A binder at this site on SKP1-like protein 4 from Lolium rigidum had to cover a largely helical surface where nonpolar side chains lay beside charged and polar ones, burying the former without leaving the latter short of partners or water. All structures described here were computed, and each effect on binding is a prediction drawn from them rather than a measurement.

Target sequence: MVTSSKTVMLRSSDGEELVVQAETMAAASMLIRDMLEDDGAGAGVIPLPKVTGRILARVVDYCTCHYAAGHAVVNPDLERFDADFVGGMDHDTLMSLILAANYLDVQGLLGLACKTVADRTSRRKTPEKQVS

Starting minibinder, 92 residues: SKEEHRRELIKLIKELLEIAEERDEDSKKRFKKNLKEALEKAKEYVEENGDDDDFEEVWALLAAIAAKIKANDKFDFDVFKELLESALKELE

Co-folded model of the target and the binder:
């Protein structure tokens, strides 16, 4: 749907509720898209029992920013957003985000979070100790 | 059973480590094929074992390897070996 202003409520595993634009989430999450296509979706609430509210809020932020920028072809703001988005996350948060992105089938976020983990592993292997 | 799933993932990860030690062009194709199998099994076992933390961590580490390959088609086998060893630690 090109011009949907419909909202949907996402309910996290710990009971937090977030109201989001359906089009934004359906563009990013195959799971949410499939759930919205279910003609029996009760009152527009989507239970997401595998994602905590804290992680879900981060997923929604990612999807919202990328949806808004998705009409710009090349945008250095997205590279900066992505770097800032993951740059402050600790390992446990990154792992939770990977699991959430996989569950929700948010491919862009999944790739970003996985790449971040792999890149940090590369930095750990760099021999920075003075051995010379 | 969970123990059988754990043993199967250990086997698949050890096979990936063996391929990573070979470091030749034929290794890249075999690594991709075996990684796909390991990812599919890890995902299946997470679902079958009630989101077990160890299986979820293993899946996430394997997914990180796959994402690194997809993003740049770069086979840094030293990085992949470390990620695989981390995954193995979660199971052993």
């Amino acid at each position: 749907m090109v011009t949907s202003s419909k909202t949907v409520m996402l309910r996290s595993s710990d009971g937090e509720e977030l109201v989001v634009q359906a089009e934004t989430m359906a563009a990013a999450s195959m799971l949410i898209r499939d759930m919205l296509e279910d003609d029996g979706a009760g009152a527009g609430v989507i239970p997401l029992p595998k994602v905590t509210g804290r992680i879900l809020a981060r997923v929604v932020d990612y999807c919202t920013c990328h949806y808004a920028a998705g009409h710009a072809v090349v945008n250095p703001d997205l590279e900066r957003f992505d770097a800032d988005f993951v740059g402050g996350m600790d390992h446990d948060t990154l792992m939770s985000l990977i699991l959430a992105a996989n569950y929700l089938d948010v491919q862009g976020l999944l790739g970003l979070a996985c790449k971040t983990v792999a890149d940090r592993t590369s930095r750990r292997k760099t021999p920075e100790k003075q051995v010379s | 059973s969970k123990e059988e799933h754990r043993r199967e993932l250990i086997k698949l990860i050890k096979e990936l480590l063996e391929i990573a030690e070979e470091r030749d062009e034929d290794s890249k194709k075999r690594f991709k094929k075996n990684l796909k199998e390991a990812l599919e099994k890890a995902k299946e076992y997470v679902e079958e074992n009630g989101d077990d933390d160890d299986f979820e961590e293993v899946w996430a580490l394997l997914a990180a390897i796959a994402a690194k390959i997809k993003a740049n088609d770069k086979f840094d086998f030293d990085v992949f070996k470390e990620l695989l060893e981390s995954a193995l630690k979660e199971l052993e």

In the starting model, binder helix 3 lay along target M95, I98, L99, N102, L110 and C114, while helix 4 met target A118, T121 and S122. Binder D51, K68 and E82 formed salt bridges with target K50, D119 and R124, respectively. All substitutions were in the binder, and each variant was built on and compared with the template, meaning the best design up to that point.

Substitution of S to D at position 86 was expected to leave affinity about the same. Neither side chain at this helix 4 position kept a steady contact with the target, so the added charge apparently found no partner. The starting design remained the template.

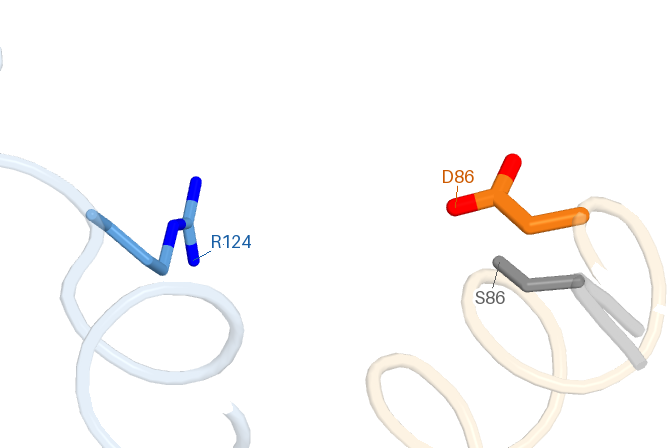
S to D at position 86 near target R124, with the old side chain gray, the new one orange and target residues blue, as in all close-ups. Each close-up shows one of several predicted models, with close polar atoms joined by dashes; the discussion ignores those that don't recur across predictions.

For D to K at position 53, A to M at position 63 and V to E at position 79 together, predicted binding was greatly improved. On helix 3, M63 reached target I98 and N102, whereas alanine had only grazed target C114, and K53 came lightly against target D92. On helix 4, E79 gave up valine's packing with target T121 and S122 and sat near the like charge of target D119. The pose shifted, adding a hydrogen bond from binder E57 to target H91 and removing some packing by binder W59, A64 and E82. Better nonpolar filling at position 63 was a plausible contributor, but no substitution was isolated. This variant became the template.

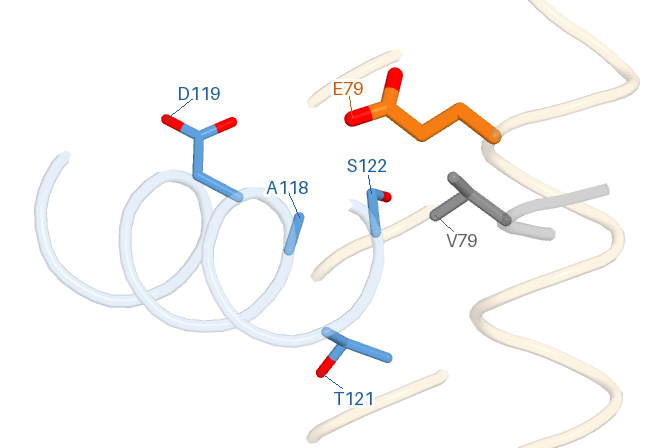
V to E at position 79, with target A118, D119, T121 and S122.

In the variant with E to H at position 57 and E to D at position 82, the modelled association was stronger than in the template. H57 on helix 3 stayed against target M95 but hydrogen-bonded to target D92 instead of H91. Where E82 had only brushed the target, the shorter D82 formed a salt bridge with target R123 and hydrogen bonds to its backbone and to target S122. Either polar rearrangement could have helped, and both substitutions were carried forward.

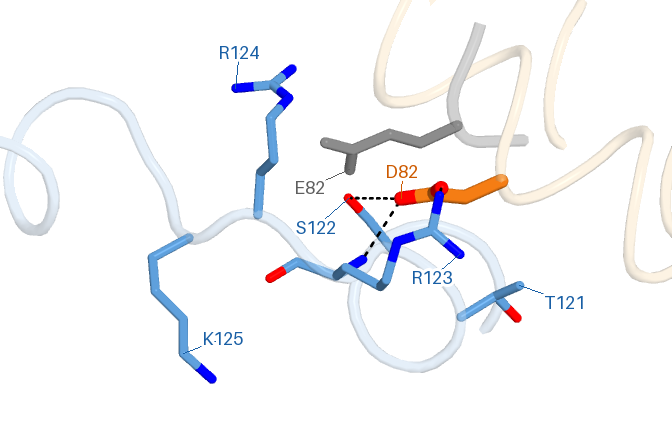
E to D at position 82, with target T121 through K125.

Predicted binding, given E to D at position 56 and A to L at position 60, dropped sharply. In the template, these helix 3 residues had rested against the target's nonpolar patch, E56 on L99 and A60 on M95 and I98. The variant could not be placed reliably, so its contacts were unknown. Lost reach at 56 and crowding at 60 were both possible, and the template was kept.

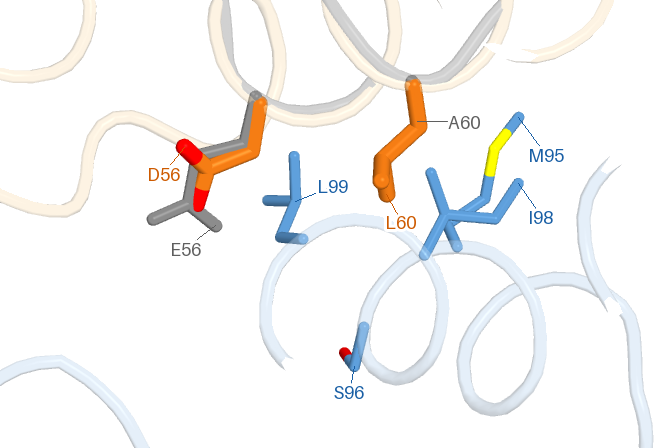
A to L at position 60 and E to D at position 56, laid onto the template's pose, with target M95, S96, I98 and L99.

Substitution of L to H at position 61 was expected to lower affinity. Histidine still met target M95 from helix 3, but binder A60 lost its contact with that methionine, and binder D82 lost its hydrogen bonds to target S122 and R123. A polar ring probably suited the methionine less well than leucine did. L61 was retained.

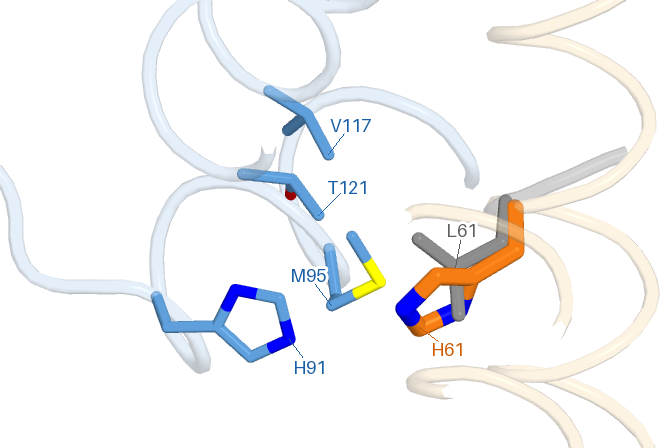
L to H at position 61, with target H91, M95, V117 and T121.

For E to Q at position 56 with K to E at position 89, predicted binding was essentially unchanged. Q56 lay against target L99 as glutamate had, suggesting that this contact needed no charge. On helix 4, E89 gained a salt bridge with target K125 where lysine had made no lasting contact. Binder S86 also gained a hydrogen bond to target R124, but binder D82 lost those to target S122 and R123. Gains and losses may have cancelled, and neither substitution was adopted.

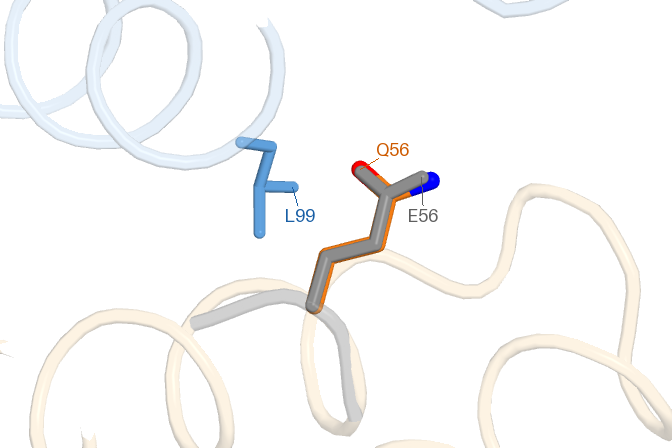
E to Q at position 56, with target L99.

In the variant with E to K at position 79, the computed interaction was weaker than in the template. Lysine removed the like-charge pairing with target D119 and hydrogen-bonded to the backbone of target A118. However, glutamate's packing with target S122 disappeared, as did the contacts of binder D78 with target R124 and the hydrogen bond of binder D82 to S122. A positive charge may have been unwelcome near the target's basic R123 to K125 stretch. E79 stayed.

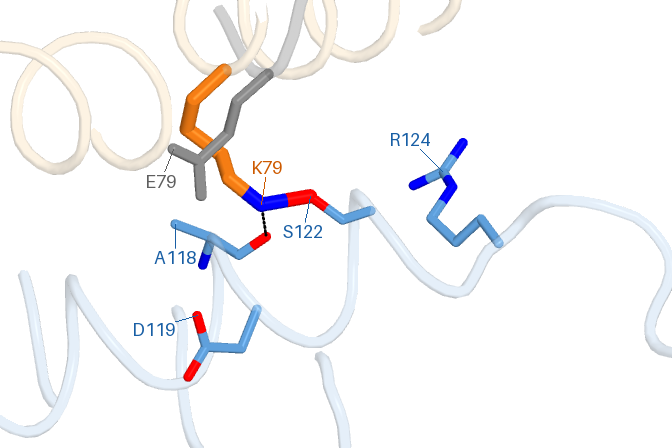
E to K at position 79, with target A118, D119, S122 and R124.

Predicted binding, given E to D at position 56 alone, fell steeply. Aspartate kept the charge but no longer held target L99, the pose shifted, and binder D78 parted from target R124. Since glutamine had been tolerated, side-chain length seemed to matter more than charge, although aspartate's poorer helix propensity may have contributed. This substitution could by itself have explained the earlier loss seen with leucine at 60. The template was unchanged.

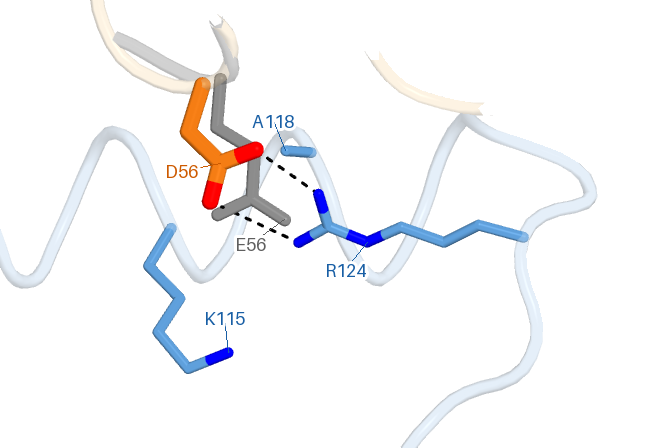
E to D at position 56, with the old binder laid onto the new pose and target K115, A118 and R124 drawn.

Substitution of A to D at position 64 with E to Q at position 90 was expected to lower affinity greatly. A64 on helix 3 had sat against target C114, whereas E90 on helix 4 had had no regular partner. No dependable complex emerged. The cost of burying a carboxylate against cysteine was the likelier cause, though it was not tested separately, and the variant was set aside.

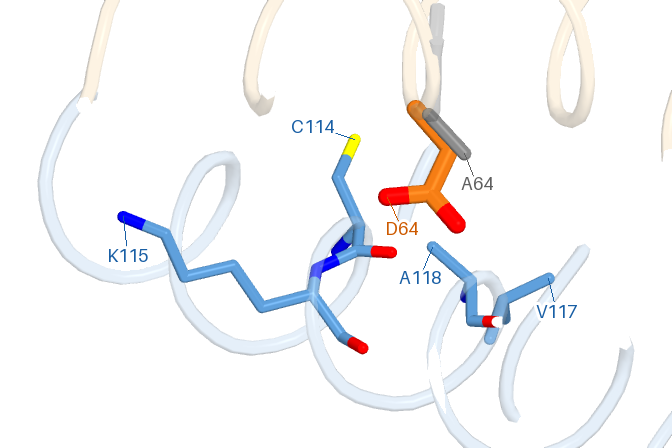
A to D at position 64, laid onto the template's pose, with target C114, K115, V117 and A118.

For E to N at position 56, K to F at position 70 and L to F at position 83, predicted binding was severely weakened. In the template, E56 had contacted target L99, K70 on helix 3 had skimmed target Q107, and L83 on helix 4 had fitted against target A118 and T121. The variant's placement was too uncertain to assign contacts. Asparagine repeated the shortening at 56, and a ring at 83 may have been too bulky, but the effects could not be separated. None was kept.

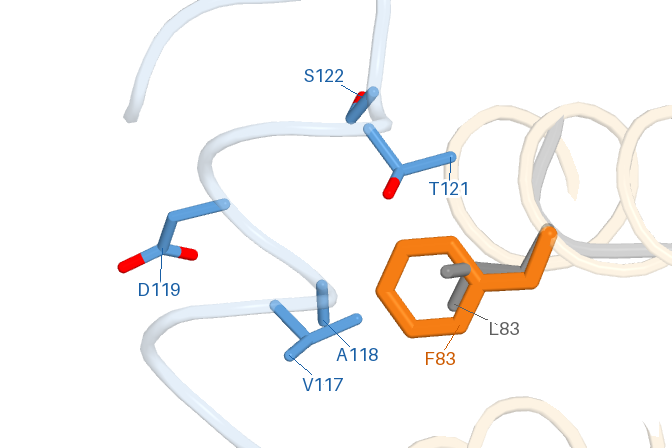
L to F at position 83, laid onto the template's pose, with target V117 through D119, T121 and S122.

In the variant with D to N at position 82, the modelled association was far weaker than in the template. Asparagine lost the salt bridge with target R123 and the hydrogen bonds to its backbone and to target S122, making only glancing contact with target T121, S122 and K125. Because the two side chains are nearly the same size, the result pointed to a need for negative charge beside this basic stretch. D82 was retained.

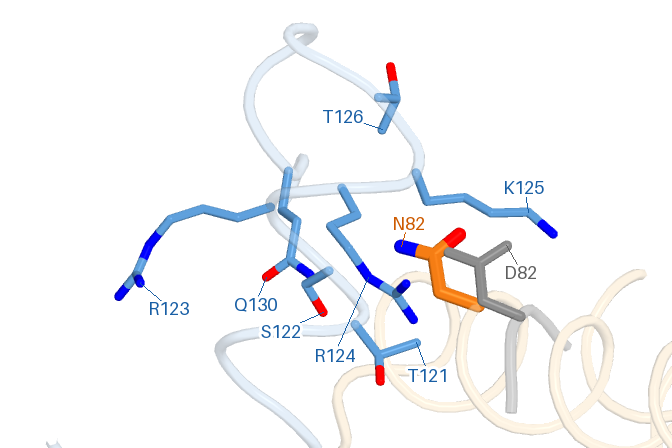
D to N at position 82, with target T121 through T126 and Q130.

Predicted binding, given A to W at position 60 and A to V at position 64, dropped markedly. The alanines had let helix 3 lie close to target M95, I98 and C114, and the enlarged variant found no convincing binding position. Both replacements were nonpolar, so steric crowding at one or both sites was the natural inference. The template stood.

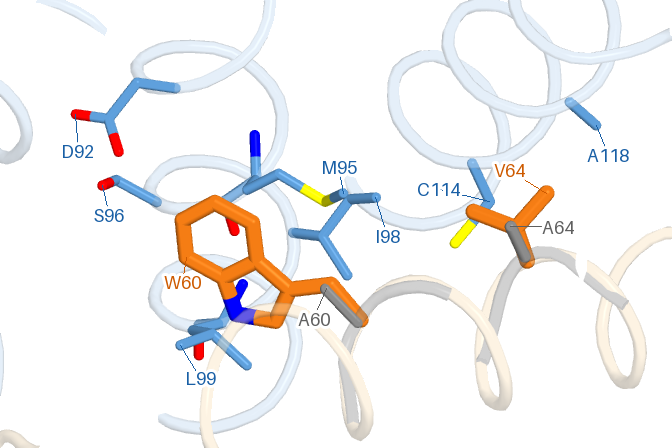
A to W at position 60 and A to V at position 64, laid onto the template's pose, with target M95, I98, L99, C114 and A118 among the residues drawn.

Substitution of D to F at position 51, K to D at position 53 and A to N at position 60 was expected to reduce affinity substantially. Binder D51, in a loop, had no persistent target contact in the template, but K53 formed a salt bridge with target D92 and A60 met target M95 and I98. The new arrangement could not be modelled with confidence. Charge repulsion at 53 and a larger, polar group at 60 were both plausible causes, and the variant was not carried forward.

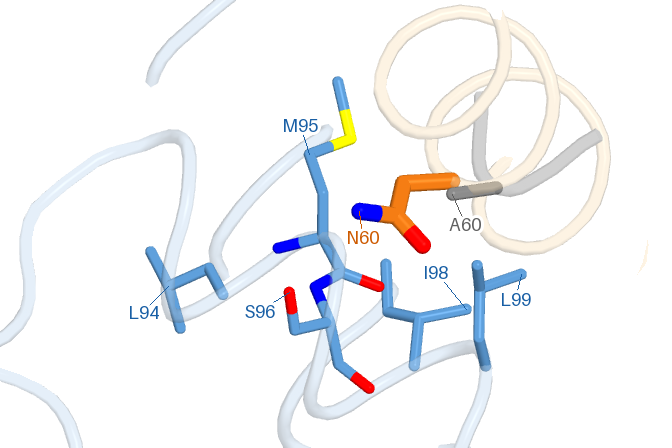
A to N at position 60, laid onto the template's pose, with target L94, M95, S96, I98 and L99.

For M to I at position 63, predicted binding was greatly improved. Isoleucine contacted the same target residues, I98 and N102, but binder A60 now reached target L99, binder H57 settled against target D92, and binder E47 paired with target K50. These gains came despite the loss of binder K68's salt bridge with target D119 and some contacts of binder D78 and D82 with target R124 and R123. The more compact, less flexible side chain may have seated helix 3 more snugly. This variant became the template.

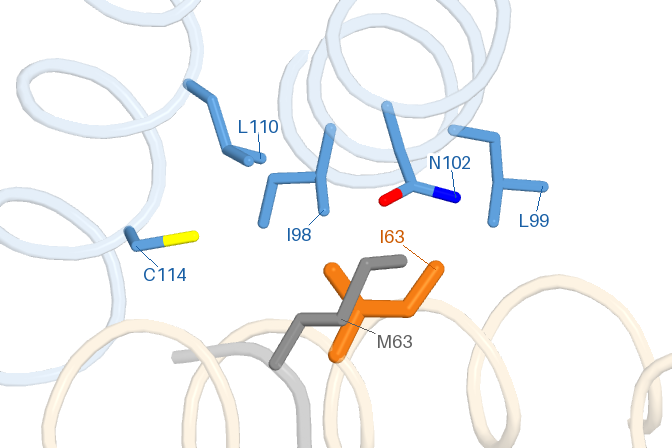
M to I at position 63, with target I98, L99, N102, L110 and C114.

In the variant with H to M at position 57, the computed interaction was much weaker than in the template. Methionine touched target H91, D92 and M95 but could not reproduce histidine's hydrogen bond to D92. The salt bridge from binder E47 to target K50 and a hydrogen bond from binder E90 to target H91 also vanished. Packing apparently could not replace a polar partner here, and H57 was kept.

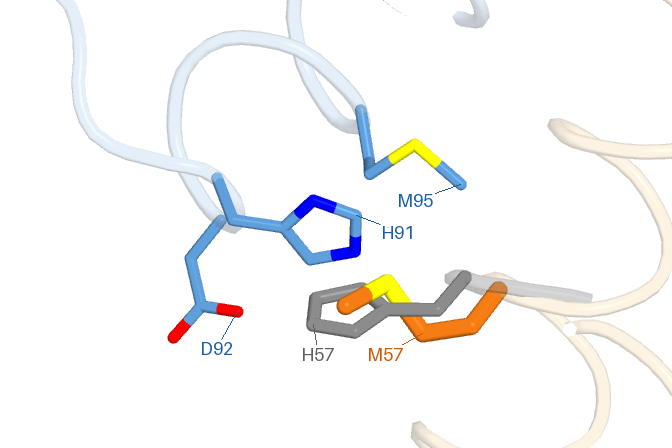
H to M at position 57, with target H91, D92 and M95.

Predicted binding, given E to V at position 37, A to S at position 66 and K to R at position 70, stayed roughly level. Position 37 on helix 2 and position 66 on helix 3 had no steady target contact before or after. R70 lightly brushed target L110, which binder A67 also now contacted, while binder D82 lost target T121. These changes appeared peripheral, and the template was retained.

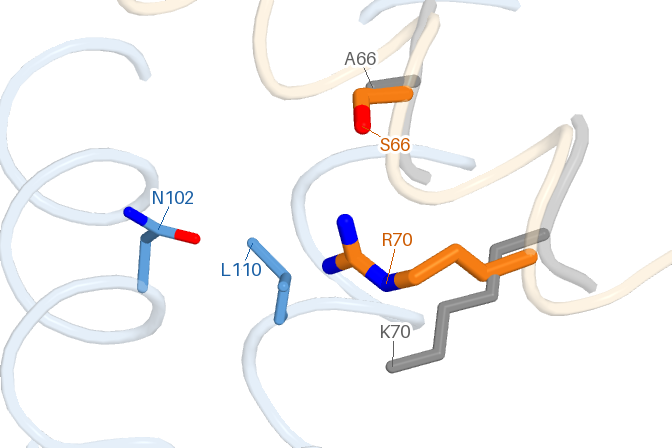
K to R at position 70 and A to S at position 66, with target N102 and L110.

The best design overall was the variant that introduced I63, and it also carried K53, H57, E79 and D82. Its interface was modelled with confidence, and its predicted binding far exceeded that of the starting design.

Final sequence: SKEEHRRELIKLIKELLEIAEERDEDSKKRFKKNLKEALEKAKEYVEENGDDKDFEHVWALLIAIAAKIKANDKFDFDEFKDLLESALKELE

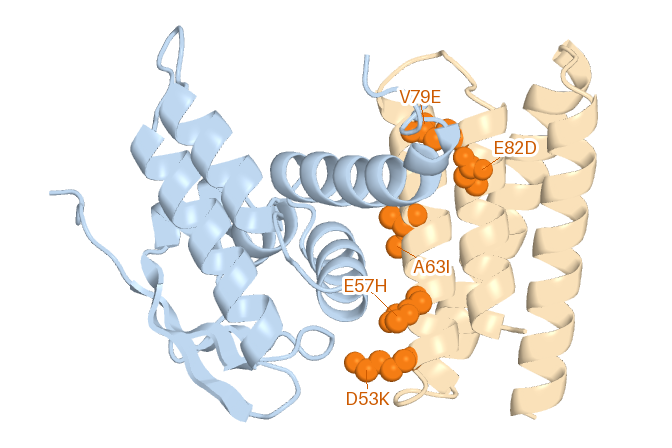
The whole final complex, with the target pale blue, the binder pale orange and side chains that differ from the start as orange spheres.

Taken together, the predictions favored a closely seated helix 3 over target M95, I98, L99 and C114. They preferred isoleucine to methionine at binder position 63, leucine to histidine at 61, and a side chain of glutamate or glutamine length at 56. Alanine appeared best at 60 and 64, although every replacement there came with other substitutions. Beside target D92, they favored a hydrogen-bonding histidine at 57, with K53 supplying a salt bridge whose separate value was untested.

On helix 4, the favored design kept L83 against target V117, A118 and T121, and preferred glutamate to lysine at 79 despite nearby target D119. Aspartate was strongly preferred to asparagine at 82, although its salt bridge with target R123 did not appear in the final model. The predictions argued against shortening 56, adding bulk or polarity at 60 and 64, making 57 nonpolar, placing a positive charge at 79 and neutralizing 82, while the changes tried at 37, 66, 86 and 89 brought no net benefit.